# Side-chain swaps in a minibinder against a Pseudomonas acyl carrier protein

The starting design was a 77-residue minibinder that laid its β-sheet against helices and an adjoining loop of acyl carrier protein from the Pseudomonas syringae group. All structures and effects on binding were computed, not measured.

Target sequence: MSDIEAKVIAILSEKLGLSESRIKPTDRLVEDLNSDDLDFAEAVMALQVEFGFMILDKEYLELKTVQDIVDYVSKNKK

Starting design: SREETRRFLKEASEALKRLLEAEGYEADEGAHGPRLIIVSARKDGEVVANVVYARDGRLFLKSASEDEPTVLMDLPQ

Co-folded model of the target and the binder:
């Protein structure tokens, strides 16, 4: 597991209230991990702060799975 | 109504964006839903993020760096 993947899963686990073992890279953000929309917004905020990027509404709509987040972060982190 | 709530959300997010820009951030509205808007900003590599959201007849602001939200206003009934 890469450092980026581990950090993404840890943030999702904390903000969505799911154990880390429940979260897999193939999980769909809405269909498989969907919880309170505010909890998900907090997860998105934490990812942006942790990795130093901004997710715009258009880009957000294209992120469907946990792996999509990991790939996005890998391309955009500093 | 939902349309009124969305209007208040938008107005609050625009005001927050302007405040962040006045502090030297490049700010934008990012991810959003029917009852929330995330406002994120960057300055010299630092990213800050806030969500404006509606719940229980009130409008709230929650910073990524804070544990507790702030009540911005009561929403009209």
């Amino acid at each position: 597991m890469s450092d980026i993947e581990a950090k993404v899963i840890a943030i999702l686990s904390e903000k969505l209230g799911l154990s880390e073992s429940r979260i897999k890279p193939t999980d769909r953000l809405v269909e498989d991990l969907n919880s309170d929309d505010l909890d998900f917004a907090e997860a998105v905020m934490a990812l942006q702060v942790e990795f130093g990027f901004m997710i715009l509404d258009k880009e957000y709509l294209e992120l469907k799975t946990v792996q999509d987040i990991v790939d996005y972060v890998s391309k955009n982190k500093k | 109504s939902r349309e009124e709530t969305r209007r208040f959300l938008k107005e609050a997010s625009e005001a927050l964006k302007r405040l962040l820009e006045a502090e030297g951030y490049e700010a934008d509205e990012g991810a959003h839903g029917p009852r929330l808007i995330i406002v994120s900003a960057r300055k010299d590599g630092e990213v800050v993020a806030n969500v404006v959201y509606a719940r229980d007849g009130r409008l709230f602001l929650k910073s990524a760096s804070e544990d507790e939200p702030t009540v911005l206003m009561d929403l009209p009934q």

At the centre, binder Ile38, Ala49, Val51 and Ala64 surrounded target Met45. On one side, binder Leu36 touched target Asp37 and Ala41, while binder Arg35, Arg55 and Lys62 formed salt bridges with nearby acidic residues. On the other, the sheet reached the target loop spanning Gly52 to Met54.

## Round 1: V47Y

Binder Val47, on strand 3, touched target Gln48, Gly52 and Phe53. Its swap to tyrosine gave a large predicted gain in affinity. Tyr47 gave up target Gln48 but added Met54 and Lys78, probably because the broad ring covered more of the loop. Elsewhere, binder His32 and Gly45 gained backbone hydrogen bonds to target Asp57 and Lys78, respectively, and binder Ile38 reached target Tyr60. This variant became the parent, the design on which further swaps were made.

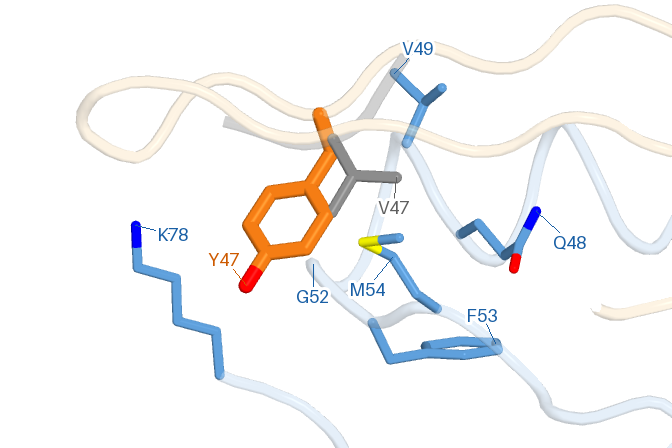
V47Y beside target Gly52, Phe53, Met54 and Lys78, with the old side chain gray, the new one orange and target residues blue. Each close-up shows one of several predicted models, with close polar atoms joined by dashes; the discussion ignores those that don't recur across predictions.

## Round 2: D28I

Binder Asp28, on strand 1, only grazed target Met54 and Leu56. D28I was expected to raise affinity and was carried forward. Ile28 settled against target Met54, as did binder Glu26. A hydrocarbon side chain likely suited the nonpolar methionine better than a carboxylate did.

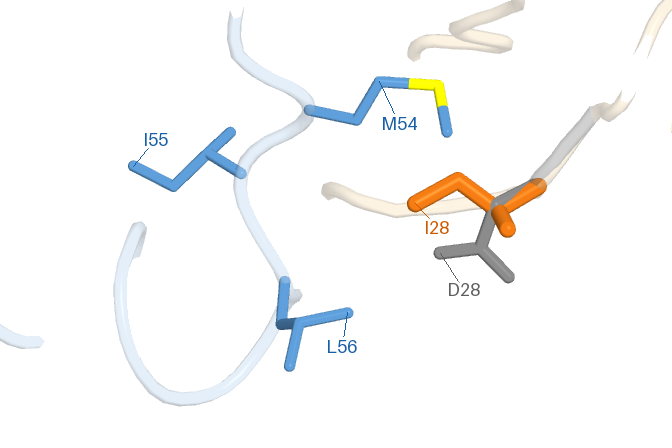
D28I beside target Met54, Ile55 and Leu56.

## Round 3: Y53N

Binder Tyr53, on strand 3, rested on target Leu38. Following Y53N, predicted affinity decreased sharply, and the parent was kept. Asn53 made no lasting contact, suggesting that the ring had provided useful cover for the leucine. The backbone hydrogen bond between binder Gly30 and target Asp57 also disappeared, as did the salt bridges from binder Arg35 to target Asp36 and Asp37.

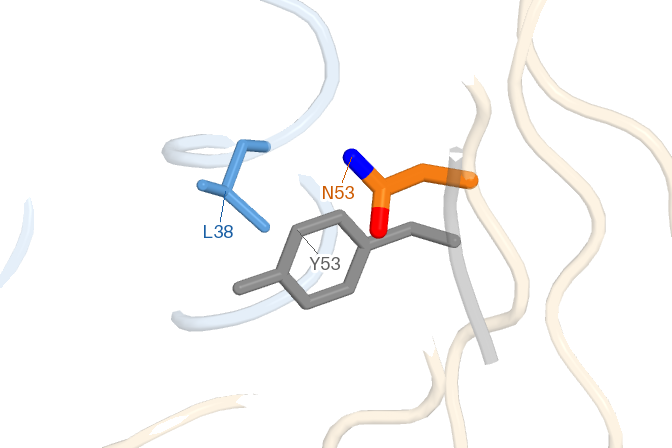
Y53N beside target Leu38.

## Round 4: E29I

Binder Glu29, on strand 1, had no persistent partner on the target. The binder bearing E29I was modelled to engage about as tightly as the parent, which was retained. Ile29 also stayed clear of the target, plausibly explaining the indifference, although the contacts of binder Gly30 with target Asp57 and binder Ile38 with target Tyr60 lapsed.

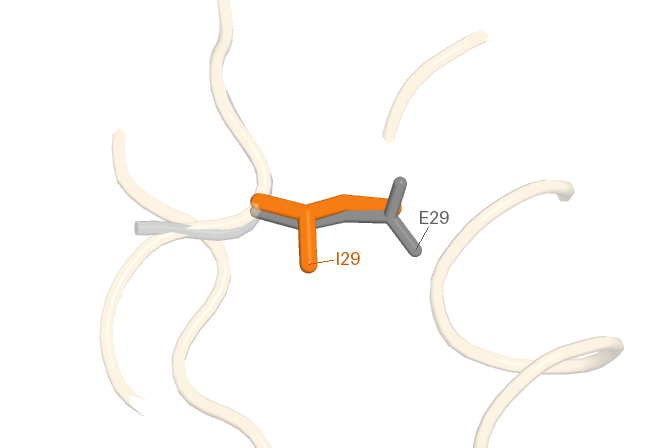
E29I, with no target residue near enough to draw.

## Round 5: E26Q, Y47N and A64Y

Binder Glu26 touched target Met54, binder Tyr47 covered the target loop, and Ala64, in a binder loop, brushed target Met45 and Val49. With all three swaps introduced, binding was predicted to weaken greatly, and none was kept.

Gln26 drew back from target Met54. Asn47 hydrogen-bonded to the backbone of target Gln48 and Phe53 but left Met54. Tyr64 lay against target Met45, Ala46 and Val49 and hydrogen-bonded to Glu50. Reduced cover of the target loop may have outweighed these additions, though no swap was isolated.

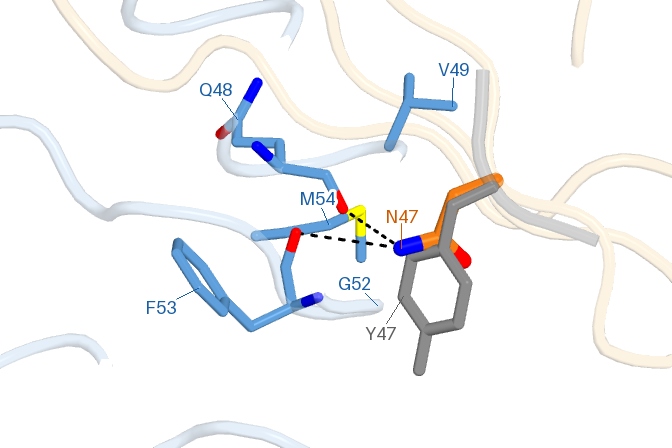
Y47N beside target Gln48, Gly52, Phe53 and Met54.

## Round 6: H32Q, G33L and Y47V

On binder strand 1, His32 touched and hydrogen-bonded to target Asp57, while Gly33 had no regular contact. Binder Tyr47 lay on target Gly52, Phe53 and Met54. The three swaps together were computed to be roughly affinity-neutral, so the parent stood.

Gln32 kept the backbone hydrogen bond but lost the side-chain one, and Leu33 reached target Asp37 and Tyr60. Val47 touched target Gln48, Gly52 and Met54, and binder Arg35 lost its salt bridges. Given the earlier advantage of tyrosine, the strand 1 swaps may have offset its removal.

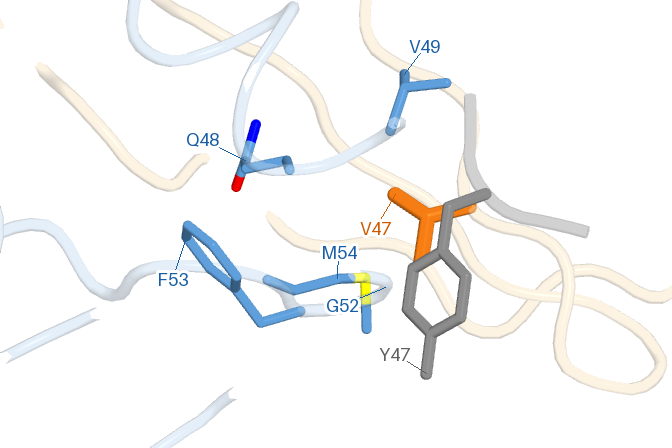
Y47V beside target Gln48, Gly52, Phe53 and Met54.

## Round 7: S40Q, K62T and A64I

Binder Ser40, on strand 2, hydrogen-bonded to target Gln48 and touched Met54. Binder Lys62, on strand 4, paired with target Glu42, and binder Ala64 skimmed target Met45 and Val49. The variant showed a large predicted loss in affinity and was dropped. It could not be placed reliably on the target, so its contacts were unknown. Crowding at position 40 and removal of the charge pair were both possible causes.

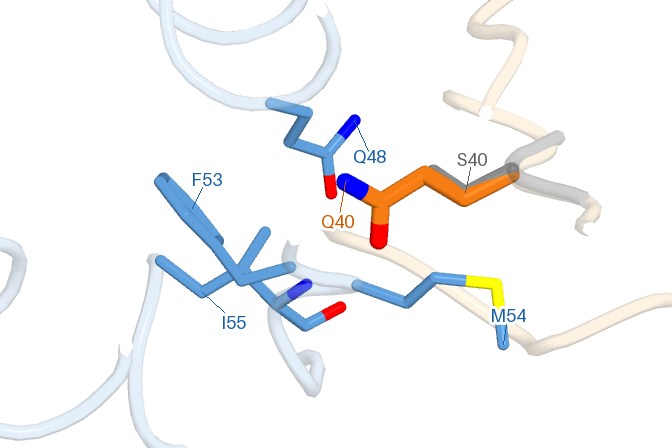
S40Q laid onto the parent's pose, beside target Gln48, Phe53, Met54 and Ile55.

## Round 8: Y47N, A49K and K62Y

Binder Tyr47 covered the target loop, its strand 3 neighbour Ala49 sat on target Met45, and binder Lys62 bridged to target Glu42. These swaps were expected to lower affinity severely and were not kept. No dependable binding arrangement emerged. A lysine beside the central methionine could have been costly, but so could losing the ring or the salt bridge.

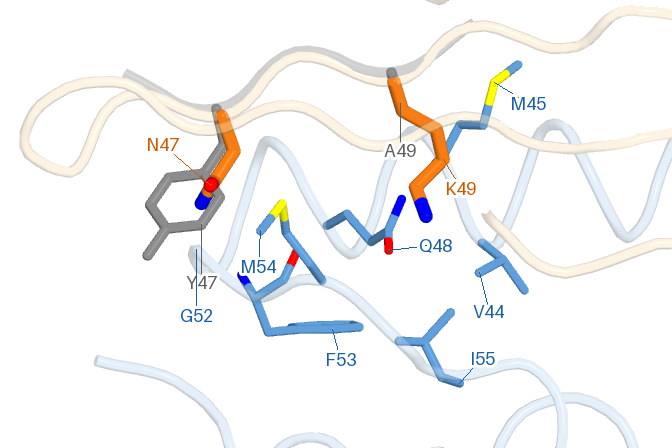
Y47N and A49K laid onto the parent's pose, near target Met45, Gln48, Phe53 and Met54.

## Round 9: E26F, I38F and Y53N

Binder Glu26 touched target Met54, and binder Tyr53 touched target Leu38. Binder Ile38, on strand 2, fitted among target Ala41, Met45 and Tyr60. After the swaps, modelled affinity fell far below that of the parent, which remained in use.

Phe26 and Asn53 kept their predecessors' partners, while Phe38 exchanged target Met45 for Val44. Binder Lys62 met target Met45 but lost its salt bridge, binder Leu36 left target Ala41, and binder Gly30 lost its hydrogen bond. Y53N had been very unfavorable alone and might have accounted for the result, leaving the effect of the phenylalanines unresolved.

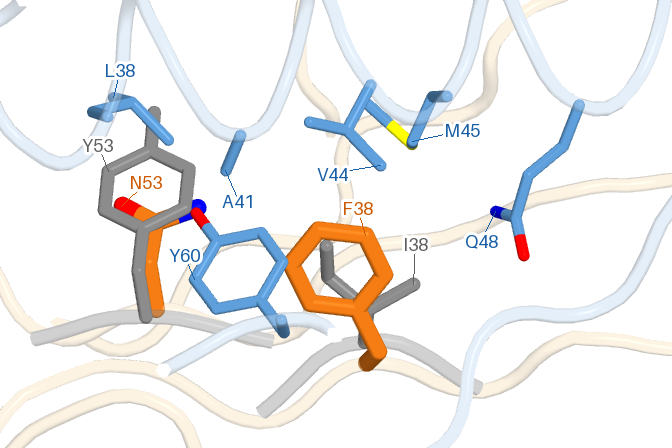
I38F and Y53N near target Leu38, Ala41, Val44, Met45 and Tyr60.

## Round 10: S13A, I38M and Y47V

Binder Ser13, in helix 1, lay outside the interface, whereas Ile38 met target Ala41, Met45 and Tyr60, and binder Tyr47 covered the target loop. The variant was predicted to bind less tightly than the parent and was set aside.

Ala13 remained out of contact, Met38 traded target Ala41 for Val44, and Val47 traded target Phe53 for Gln48. Binder Arg35 and Arg42 gained contacts, while binder Glu26, Gly30 and Leu36 lost some. Removal of the tyrosine probably contributed, in line with round 1.

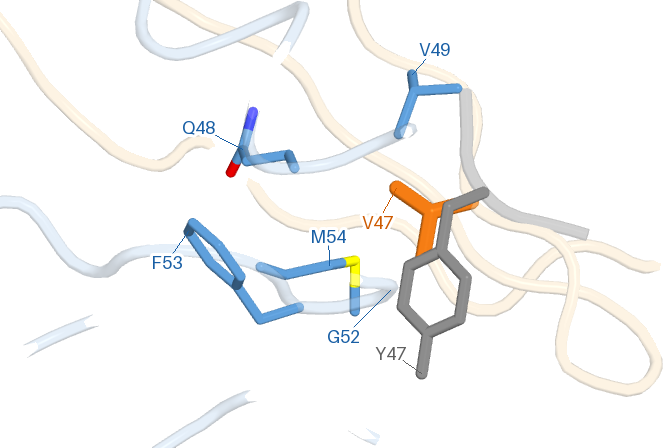
Y47V near target Gln48, Val49, Gly52, Phe53 and Met54.

## Round 11: E26Q, I28V and L36P

Binder Glu26 and Ile28 both leaned on target Met54, and binder Leu36, on strand 2, met target Asp37 and Ala41. Introducing these swaps was predicted to weaken binding greatly, so the parent was unchanged. The variant's position on the target was uncertain. Proline lacks the backbone NH used in strand pairing and may have distorted the sheet, although it was not tested alone.

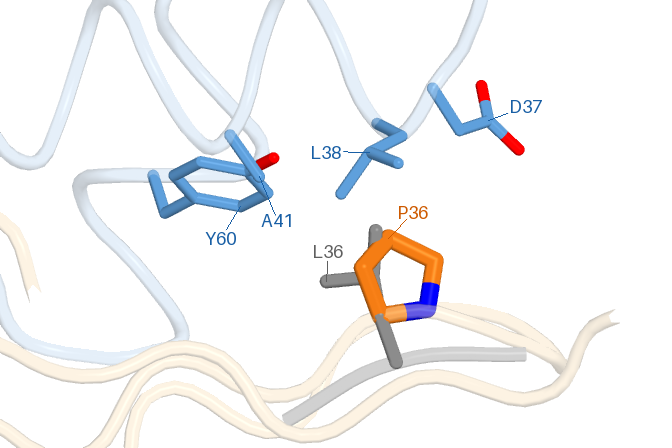
L36P near target Asp37, Leu38, Ala41 and Tyr60.

## Round 12: G33L

Binder Gly33 had no side chain to offer the target. G33L alone was computed to be about affinity-neutral and was not adopted in this round. Leu33 lay against target Asp37 and Tyr60, while binder Arg35 lost its salt bridges to target Asp36 and Asp37. The gain and loss may have cancelled.

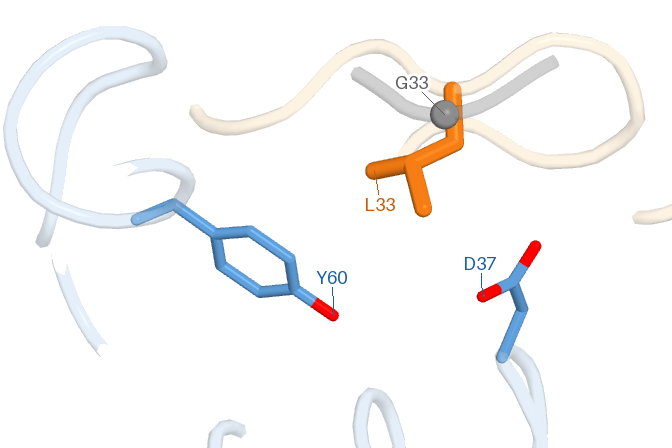
G33L beside target Asp37 and Tyr60.

## Round 13: L36H, A41I and R55A

Binder Leu36 contacted target Asp37 and Ala41. The binder's own Ala41, on strand 2, grazed target Met54, and its Arg55, on strand 3, by now only brushed target Asp36 and Leu38. The variant gave a large computed loss in affinity and was discarded. Without a trustworthy placement, contacts could not explain the result, though polar histidine may have been a poor substitute for leucine.

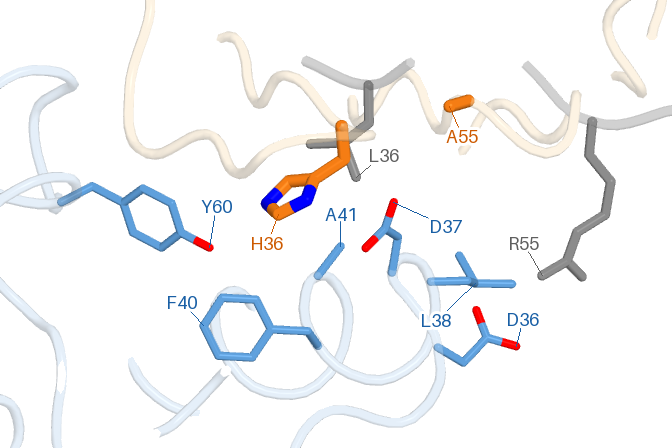
L36H and R55A near target Asp36, Asp37, Leu38 and Ala41.

## Round 14: L19R

Binder Leu19, in helix 1, made no sustained contact with the target. L19R was expected to leave affinity essentially intact, and the parent was kept. Arg19 likewise stayed off the interface, presumably why the added charge mattered little.

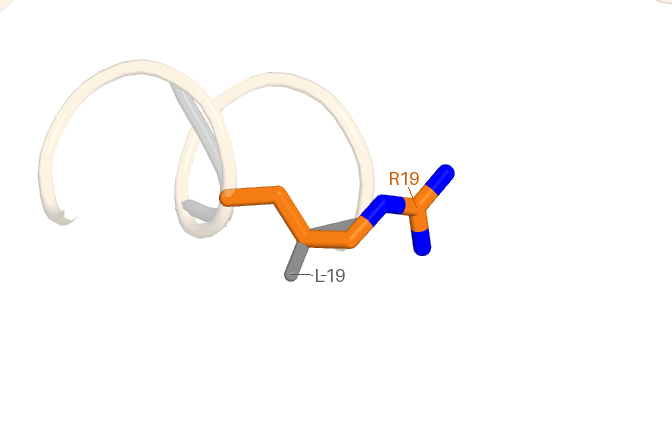
L19R, with no target residue close enough to show.

## Round 15: I38Y, A41L and K62E

Binder Ile38 sat among target Ala41, Met45 and Tyr60, binder Ala41 lightly touched target Met54, and binder Lys62 paired with target Glu42. Predicted affinity decreased steeply after the swaps, which were rejected. No convincing complex was obtained. Tyrosine may have been too bulky for the centre, and Glu62 would have faced a like charge, but the effects could not be separated.

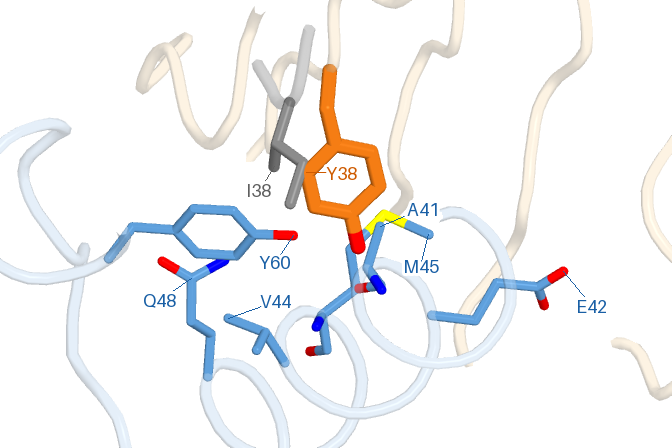
I38Y laid onto the parent's pose, near target Ala41, Val44, Met45 and Tyr60.

## Round 16: E29I, H32Q and G33L

On binder strand 1, Glu29 and Gly33 lacked stable contacts, while His32 hydrogen-bonded to target Asp57. The binder bearing all three swaps was modelled to engage more tightly than the parent and replaced it.

Ile29 stayed clear of the target, Gln32 kept its packing and backbone hydrogen bond with target Asp57, and Leu33 met target Asp37 and Tyr60. Binder Gly30 lost its hydrogen bond and Arg35 its salt bridges. Because E29I and G33L had each been neutral, the gain could have come from H32Q or from the combination. The contacts did not settle which.

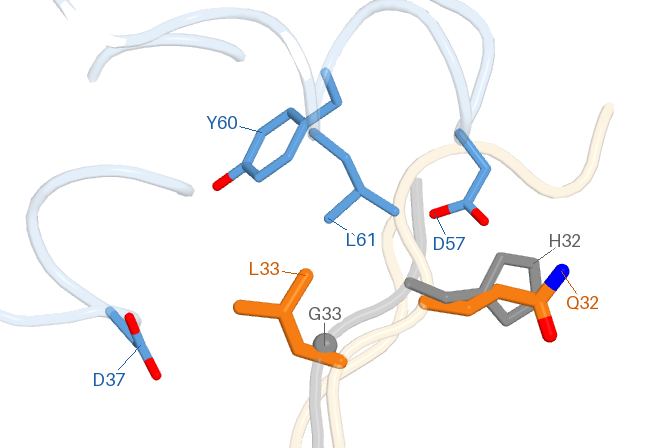
H32Q and G33L beside target Asp37, Asp57, Tyr60 and Leu61.

## The final design

The round 16 variant was the best overall. It carried D28I, E29I, H32Q, G33L and V47Y, had a confidently modelled interface, and was predicted to bind far better than the start.

Final sequence: SREETRRFLKEASEALKRLLEAEGYEAIIGAQLPRLIIVSARKDGEYVANVVYARDGRLFLKSASEDEPTVLMDLPQ

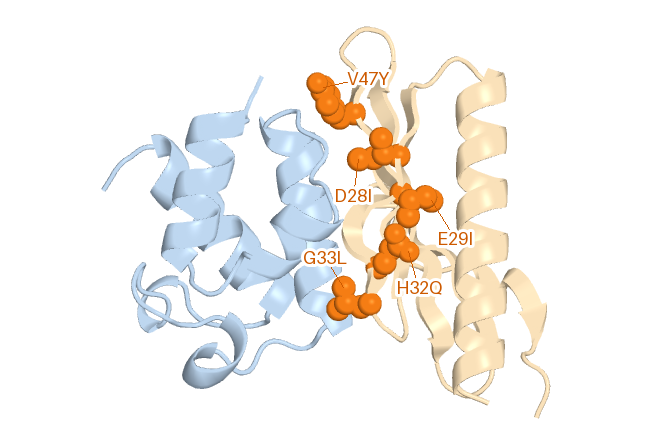
The final complex, with the target pale blue, the binder pale orange and side chains that differ from the start as orange spheres.

## What the target wants from a binder

The predictions favored nonpolar cover for the target loop around Met54, supplied by tyrosine at binder position 47 and isoleucine at 28, and they favored keeping binder Tyr53 over target Leu38. Single swaps supported each of these preferences. Binder Gln32 against target Asp57 and binder Leu33 against target Tyr60 were favored as part of a set with Ile29.

Combined swaps gave less direct support for aliphatic residues at binder positions 36 and 38, small ones at 40 and 49, and a lysine at 62 opposite target Glu42. The salt bridges of binder Arg35 appeared dispensable. The predictions disfavored asparagine at 53 and, within combinations, asparagine at 47, proline or histidine at 36, aromatic rings at 38, lysine at 49 and removal of the positive charge at 62.